# Substitutions in a nanobody against phosphoribosylpyrophosphate synthetase

The starting design was a 125-residue nanobody modelled against a Bacteroidota phosphoribosylpyrophosphate synthetase, possibly a single domain of it.

Target sequence: MVQYNDMVQALKDLRQRGYSMDFSLLPDCLYCASRSLKLKPEDFTVTETHRFESLDSSPDNNAVIYAISSNDSKNKGVLVDAYGTYAEEMTHEMAKKLSAT

Starting design: QVQLQESGGGLVQAGGSLRLSCTTSGFIADIPVLSWFRQAPGEEREFVGEISTILDKTRYADSVKGRFTISRDNAKNTFYLQMNSLKTEDTAVYYCARNLANRAGVTGLIFYDPWGQGTQVTVSS

Here is the predicted structure of the unmutated complex.
């Protein structure tokens, strides 16, 4: 598993490796605006999880990047989670799916 | 990587209005959340407001609510900040920035990349 020290570099590398879609988190799905595509929890797999913690330990500066592949392997992209803020905005099924990795 | 460029800053008298533009090098539909910040000399960058293109909703800092409006023009790949009823305390360099988390309410500045170069707004009494 590749380790990244920098969130921006991680996003650049993931795009070069085919994770070119940018997903938004909705309560019950992932959404890609440029493709008008929604992926329900049963439609995708988290293939990589990359965690970034700030040096000052502020939770506002922590991040998780999820590399996402649709289960048919046709749609690959990233979800950037501003750590500590997503859990109250999603369904239980979405939270379990993202945390299983 | 998308590039952002602000324009429309200048000198304006208190009570006046000014409209800032944030032009993108890519399609603005590929930017689900775009935020405006400002920075007065000696201060940290301060959130002004944001627009979610997915939800078609805006959110503003308390200090500018009712005076500032964010909008967009997809055909021109441009976001706007309309500033009305300007006060001397609105004097700052204004920046637009892309929200990497693609969701509203993100507070950490590390989640914003890229930033525009900034445009100066000066409000005289």

CDR3 made most of the interface. Its Phe111 lay among target Met7, Asn61, Ala63, Val80 and Ala82, while its Arg98 and Arg103 formed salt bridges with target Asp22 and Glu89. CDR1 and CDR2 touched target Ser34 and Tyr31, respectively. Numbering is sequential along each chain.

However plausible, all structures and binding effects here were computed, not measured.

## Step 1: L100V and A101D

With L100V and A101D, the binder was predicted to bind far more weakly than the starting design. Binder Leu100 and Ala101 had rested against target Leu11 and Val80, and the variant could not be placed reliably. Shortening the leucine or putting a charge beside valine may have spoiled this hydrophobic patch. The starting design remained the current lead.

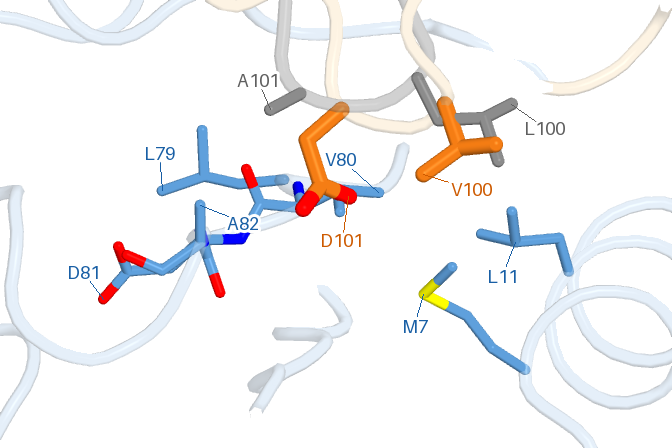
L100V and A101D overlaid on the earlier pose, with old side chains gray, new ones orange and target residues, including Leu11 and Val80, blue. The close-ups each come from a single predicted structure, whose polar contacts are dashed; only those that persist from model to model count as bonds in the text.

## Step 2: D30E and I54L

The modelled interaction was essentially unaffected by D30E and I54L. Each substitution preserved its side chain's character and its contact, with target Ser34 and Tyr31 respectively. Neither was kept.

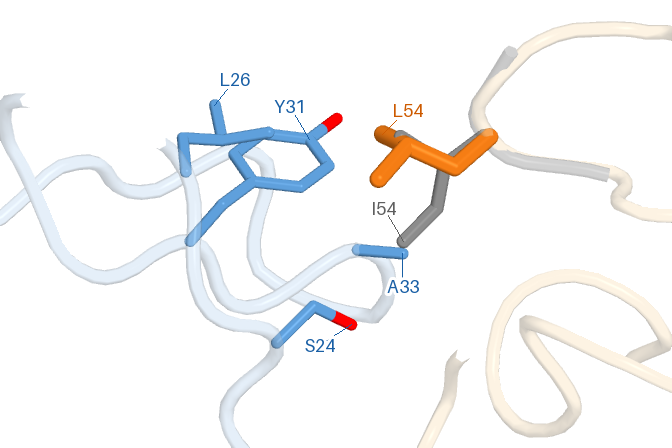
I54L near target Ser24, Leu26, Tyr31 and Ala33.

## Step 3: S52D and I110R

S52D with I110R was predicted to be a probable improvement. Binder Arg110 retained isoleucine's contact with target Asn61 and added a hydrogen bond to its backbone. Binder position 52 had no lasting contact before or after, but the credit could not be divided. Both entered the current lead.

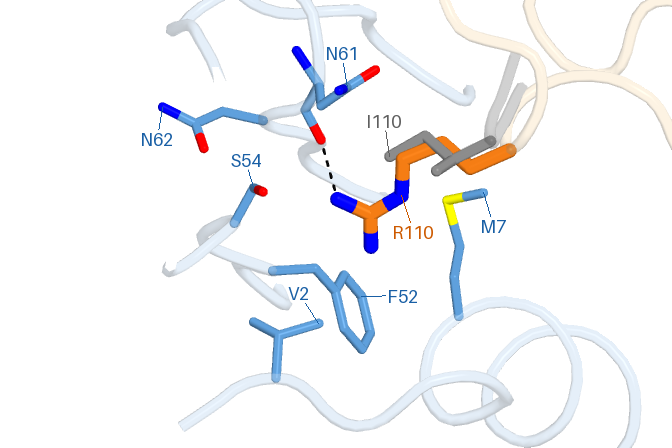
I110R near target Met7, Asn61 and Asn62.

## Step 4: L100R and R103K

After L100R and R103K, the binder was expected to lose affinity relative to the current lead. Its Arg100 traded packing against target Leu11 for a salt bridge with Asp22. Its Lys103 kept the bridge to target Glu89 but lost contact with Thr85, including a backbone hydrogen bond. The extra charge pair apparently did not repay these losses, and both substitutions were dropped.

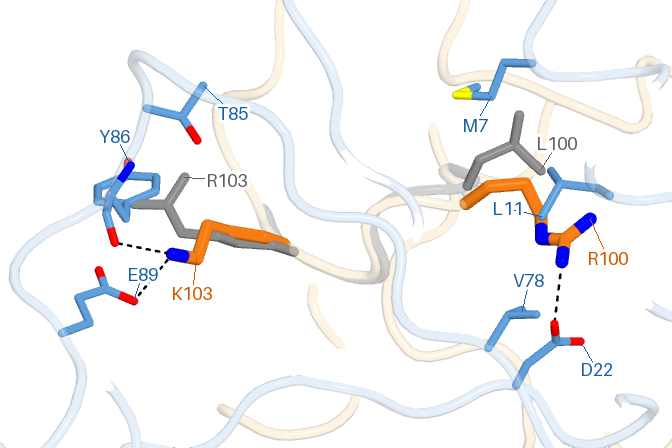
L100R and R103K near target Leu11, Asp22, Thr85 and Glu89.

## Step 5: R110D and D113S

Predicted affinity for R110D with D113S was severely compromised. Binder Arg110 had engaged target Asn61, and binder Asp113 had touched target Val8; the variant had no dependable placement. A carboxylate near target Asp60 might be repelled, though either substitution could be responsible. Neither was retained.

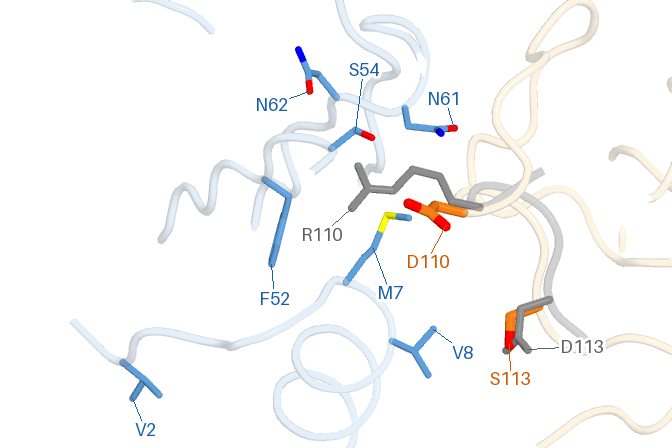
R110D and D113S near target Met7, Val8 and Asn61.

## Step 6: A101L and F111H

On evaluation, the A101L and F111H variant was predicted to bind much more weakly than the current lead. Binder Ala101 had made a backbone hydrogen bond to target Tyr86, and binder Phe111 had occupied a largely hydrophobic site. No convincing arrangement emerged for the variant, perhaps because histidine was too polar for that site. The pair was discarded.

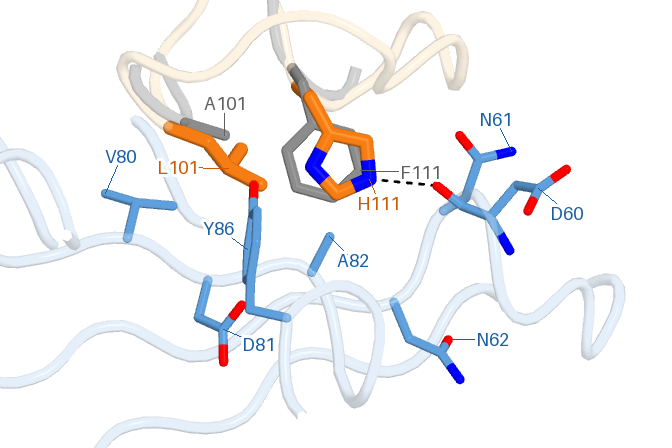
A101L and F111H near target Asn61, Val80, Ala82 and Tyr86.

## Step 7: G108T

The computed strength of the interaction was little affected by G108T. Glycine had only grazed target Asn61, whereas threonine hydrogen-bonded to target Tyr83 and the Asp60 backbone. Neighbouring binder residues also reached Tyr83, although binder Phe111 left Asn61. New hydrogen bonds may merely repay the cost of displacing water. Glycine stayed.

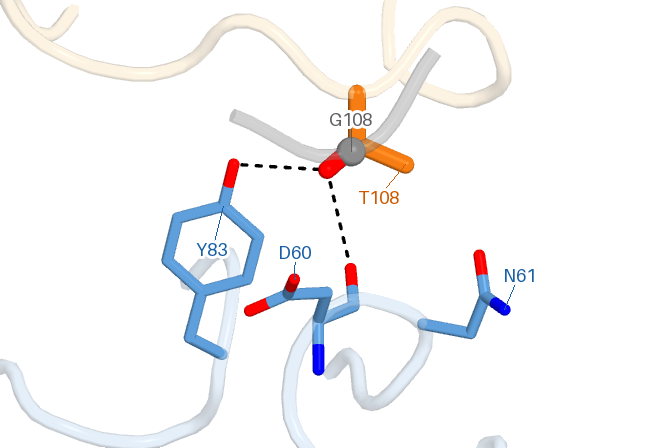
G108T near target Asp60, Asn61 and Tyr83.

## Step 8: I54L and A101L

I54L with A101L was a probable wash in the predictions and was not kept. Binder Leu54 still met target Tyr31, while binder Leu101 exchanged the bond to target Tyr86 for packing against Val80 and Asp81. Binder Gln1 gained target Arg15, but binder Arg103 and Phe111 lost target Glu89 and Val80, respectively. This tolerance of Leu101 implicated F111H in step 6.

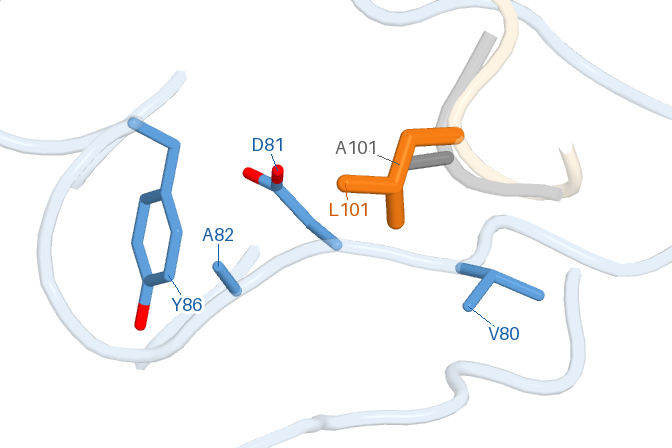
A101L near target Val80, Asp81, Ala82 and Tyr86.

## Step 9: D30Y and V106Y

After D30Y and V106Y, the binder showed a predicted loss in affinity. Its Tyr30 touched target Ala33 instead of Ser34, and its Tyr106 kept target Ala82 while adding a hydrogen bond to Thr85. Binder Phe111, however, lost target Val80, suggesting that added bulk disturbed existing packing. The current lead stood.

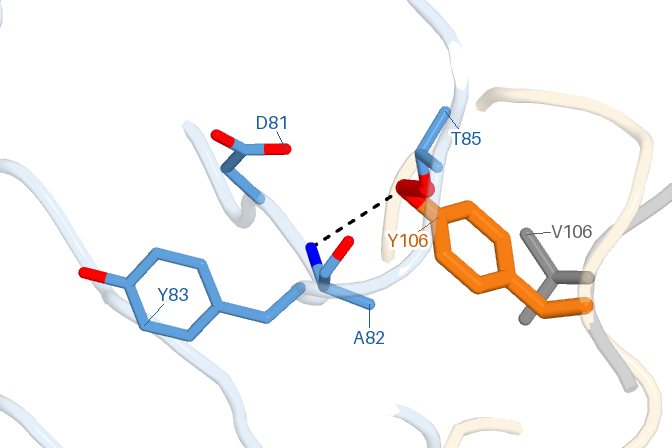
V106Y near target Ala82, Tyr83 and Thr85.

## Step 10: A29S and R110I

Predicted affinity for A29S with R110I was essentially unaltered. Binder position 29 stayed at the fringe, and binder Ile110 touched target Asn61 without arginine's hydrogen bond. Binder Ala101 also lost its bond to target Tyr86. Unless Ser29 compensated, Arg110 mattered less than step 3 suggested. Neither substitution was adopted.

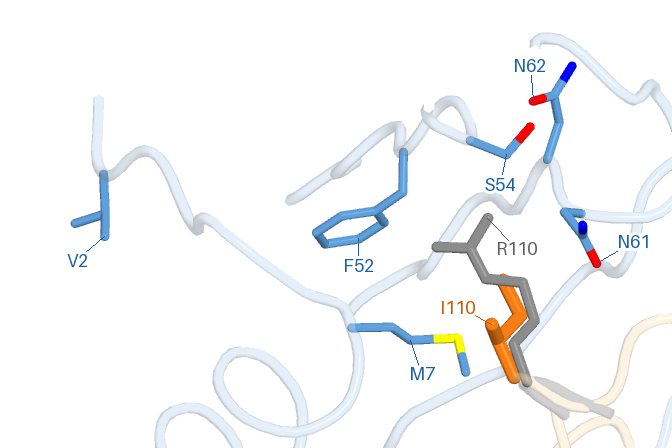
R110I near target Met7, Asn61 and Asn62.

## Step 11: L55R

Evaluated alone, L55R was predicted to bind more strongly than the current lead. Leucine had made no persistent contact, whereas arginine hydrogen-bonded to the backbone of target Leu25 and formed a salt bridge with target Glu88. Its long, positively charged side chain evidently reached partners that leucine could not use. L55R was carried forward.

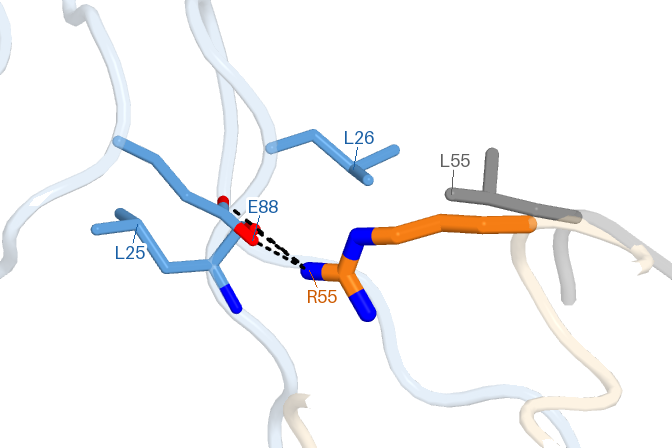
L55R near target Leu25, Leu26 and Glu88.

## Step 12: N102Y and D113F

The modelled interaction suffered with N102Y and D113F. Binder Tyr102 lay against target Asp22 and Ser24 but lacked asparagine's hydrogen bond to the target Phe23 backbone. Binder Phe113 simply kept the contact with target Val8. The missing bond offered a plausible explanation, and both substitutions were set aside.

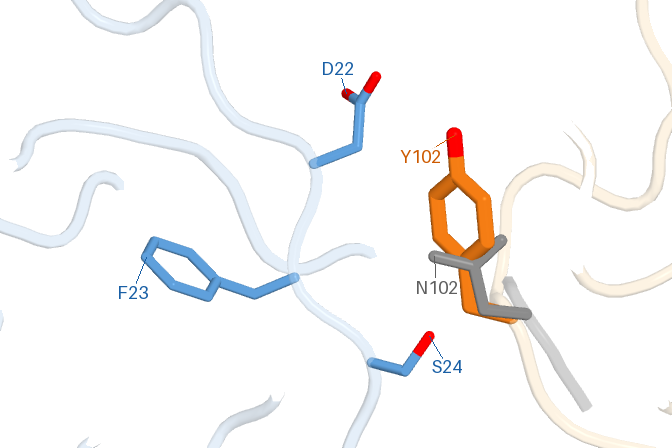
N102Y near target Asp22, Phe23 and Ser24.

## Step 13: R55L and V106N

R55L with V106N was predicted to be a probable impairment, and a large one. The reversion removed the bonds to target Leu25 and Glu88, while the binder's polar Asn106 scarcely reached target Ala82, where valine had packed. Target Val80 also met binder Ala101 instead of Phe111. Poorer packing likely compounded the loss of arginine, and the variant was dropped.

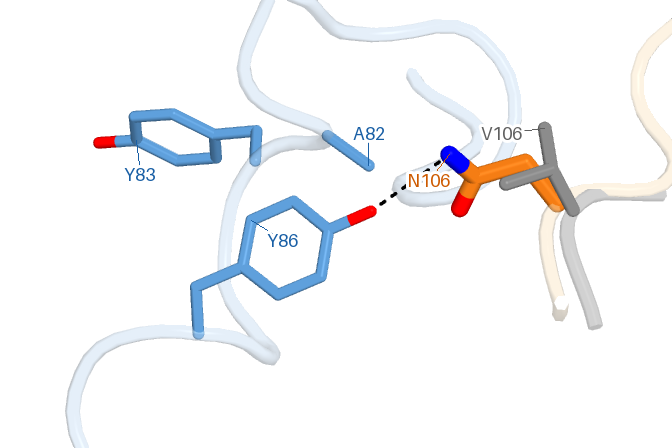
V106N near target Ala82, Tyr83 and Tyr86.

## Step 14: P32T and F111M

After P32T and F111M, expected affinity fell below that of the current lead. Binder position 32 only brushed target Ser24 either way. Binder Met111 lost target Asn61 and Val80 but gained Asp81, and other CDR3 residues added contacts. Methionine may fill the site less well than a rigid ring, though losing proline could also have loosened CDR1. Neither was kept.

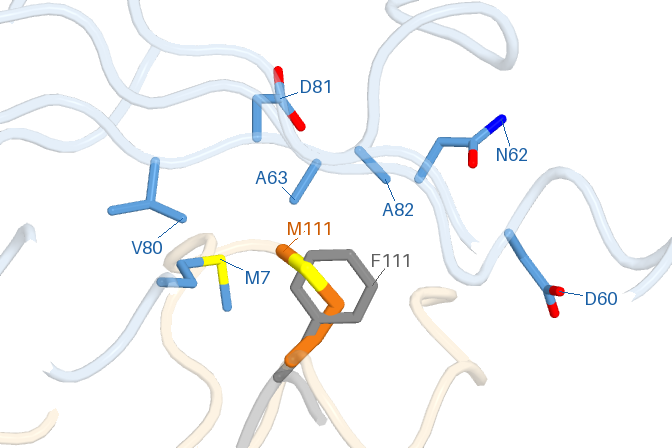
F111M near target Met7, Ala63, Val80, Asp81 and Ala82.

## Step 15: I54L and A101G

Computed affinity for I54L with A101G was compromised. Binder Leu54 kept target Tyr31, and binder position 101 made only marginal contact before and after. Yet binder Asn102 lost its bond to target Phe23, and binder Phe111 lost target Val80. Since I54L had been tolerated in other pairs, a glycine-loosened CDR3 was the likelier cause. The current lead stood.

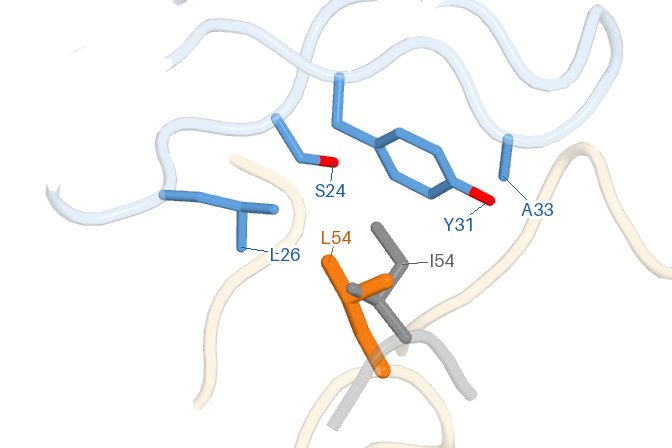
I54L beside target Ser24, Leu26, Tyr31 and Ala33.

## Step 16: R98K and A104L

With R98K and A104L, the binder was predicted to bind more strongly than the current lead. Its Lys98 preserved the salt bridge with target Asp22, its position 104 still had no consistent contact, and its Ile54 gained target Ala33. These small changes did not clearly explain the gain. Both substitutions were kept.

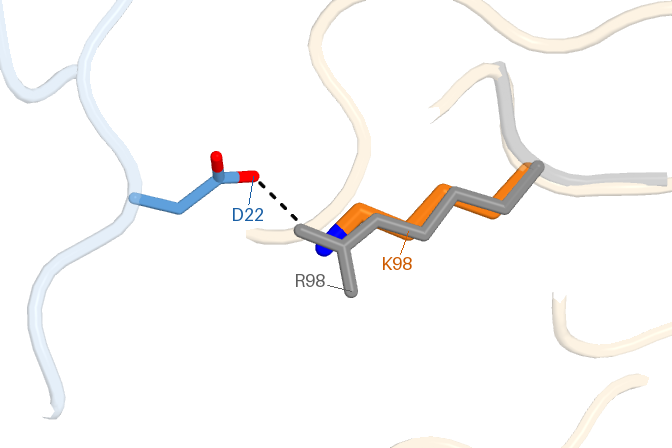
R98K near target Asp22.

## The design carrying S52D, L55R, R98K, A104L and I110R

Step 16 gave the best design overall, with a confidently modelled interface and predicted binding far better than at the start.

Final design: QVQLQESGGGLVQAGGSLRLSCTTSGFIADIPVLSWFRQAPGEEREFVGEIDTIRDKTRYADSVKGRFTISRDNAKNTFYLQMNSLKTEDTAVYYCAKNLANRLGVTGLRFYDPWGQGTQVTVSS

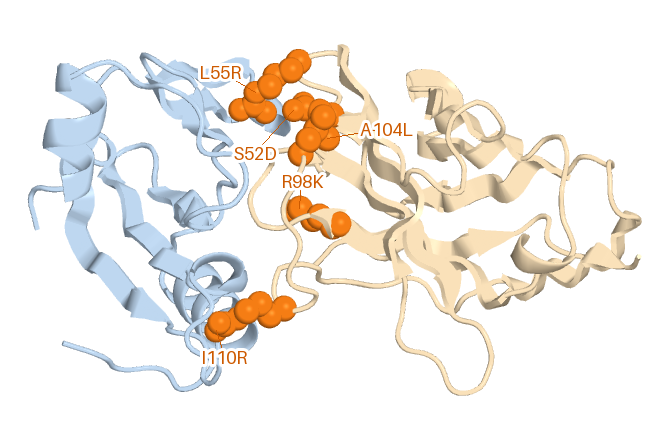
The final complex, with the target pale blue, the binder pale orange and side chains changed from the start as orange spheres.

The predictions favored a hydrophobic CDR3 core: binder Phe111 among target Met7, Ala63, Val80 and Ala82, binder Leu100 against target Leu11, and compact binder Val106 against target Ala82. Around it, they favored a positive charge at binder position 98 for target Asp22, and asparagine at 102 for the target Phe23 backbone. Binder Arg55 was the only gain isolated by a single substitution; its bond to the target Leu25 backbone persisted in the final model, although its salt bridge did not. Binder position 110 accepted arginine or isoleucine.

The predictions disfavored variants with aspartate at binder position 101 or 110, glycine at 101, tyrosine at 102 or 106, asparagine at 106, or replacements for Leu100 or Phe111, although all these came from paired substitutions. Overall, they favored reaching new polar partners from an unused position while leaving the hydrophobic core intact.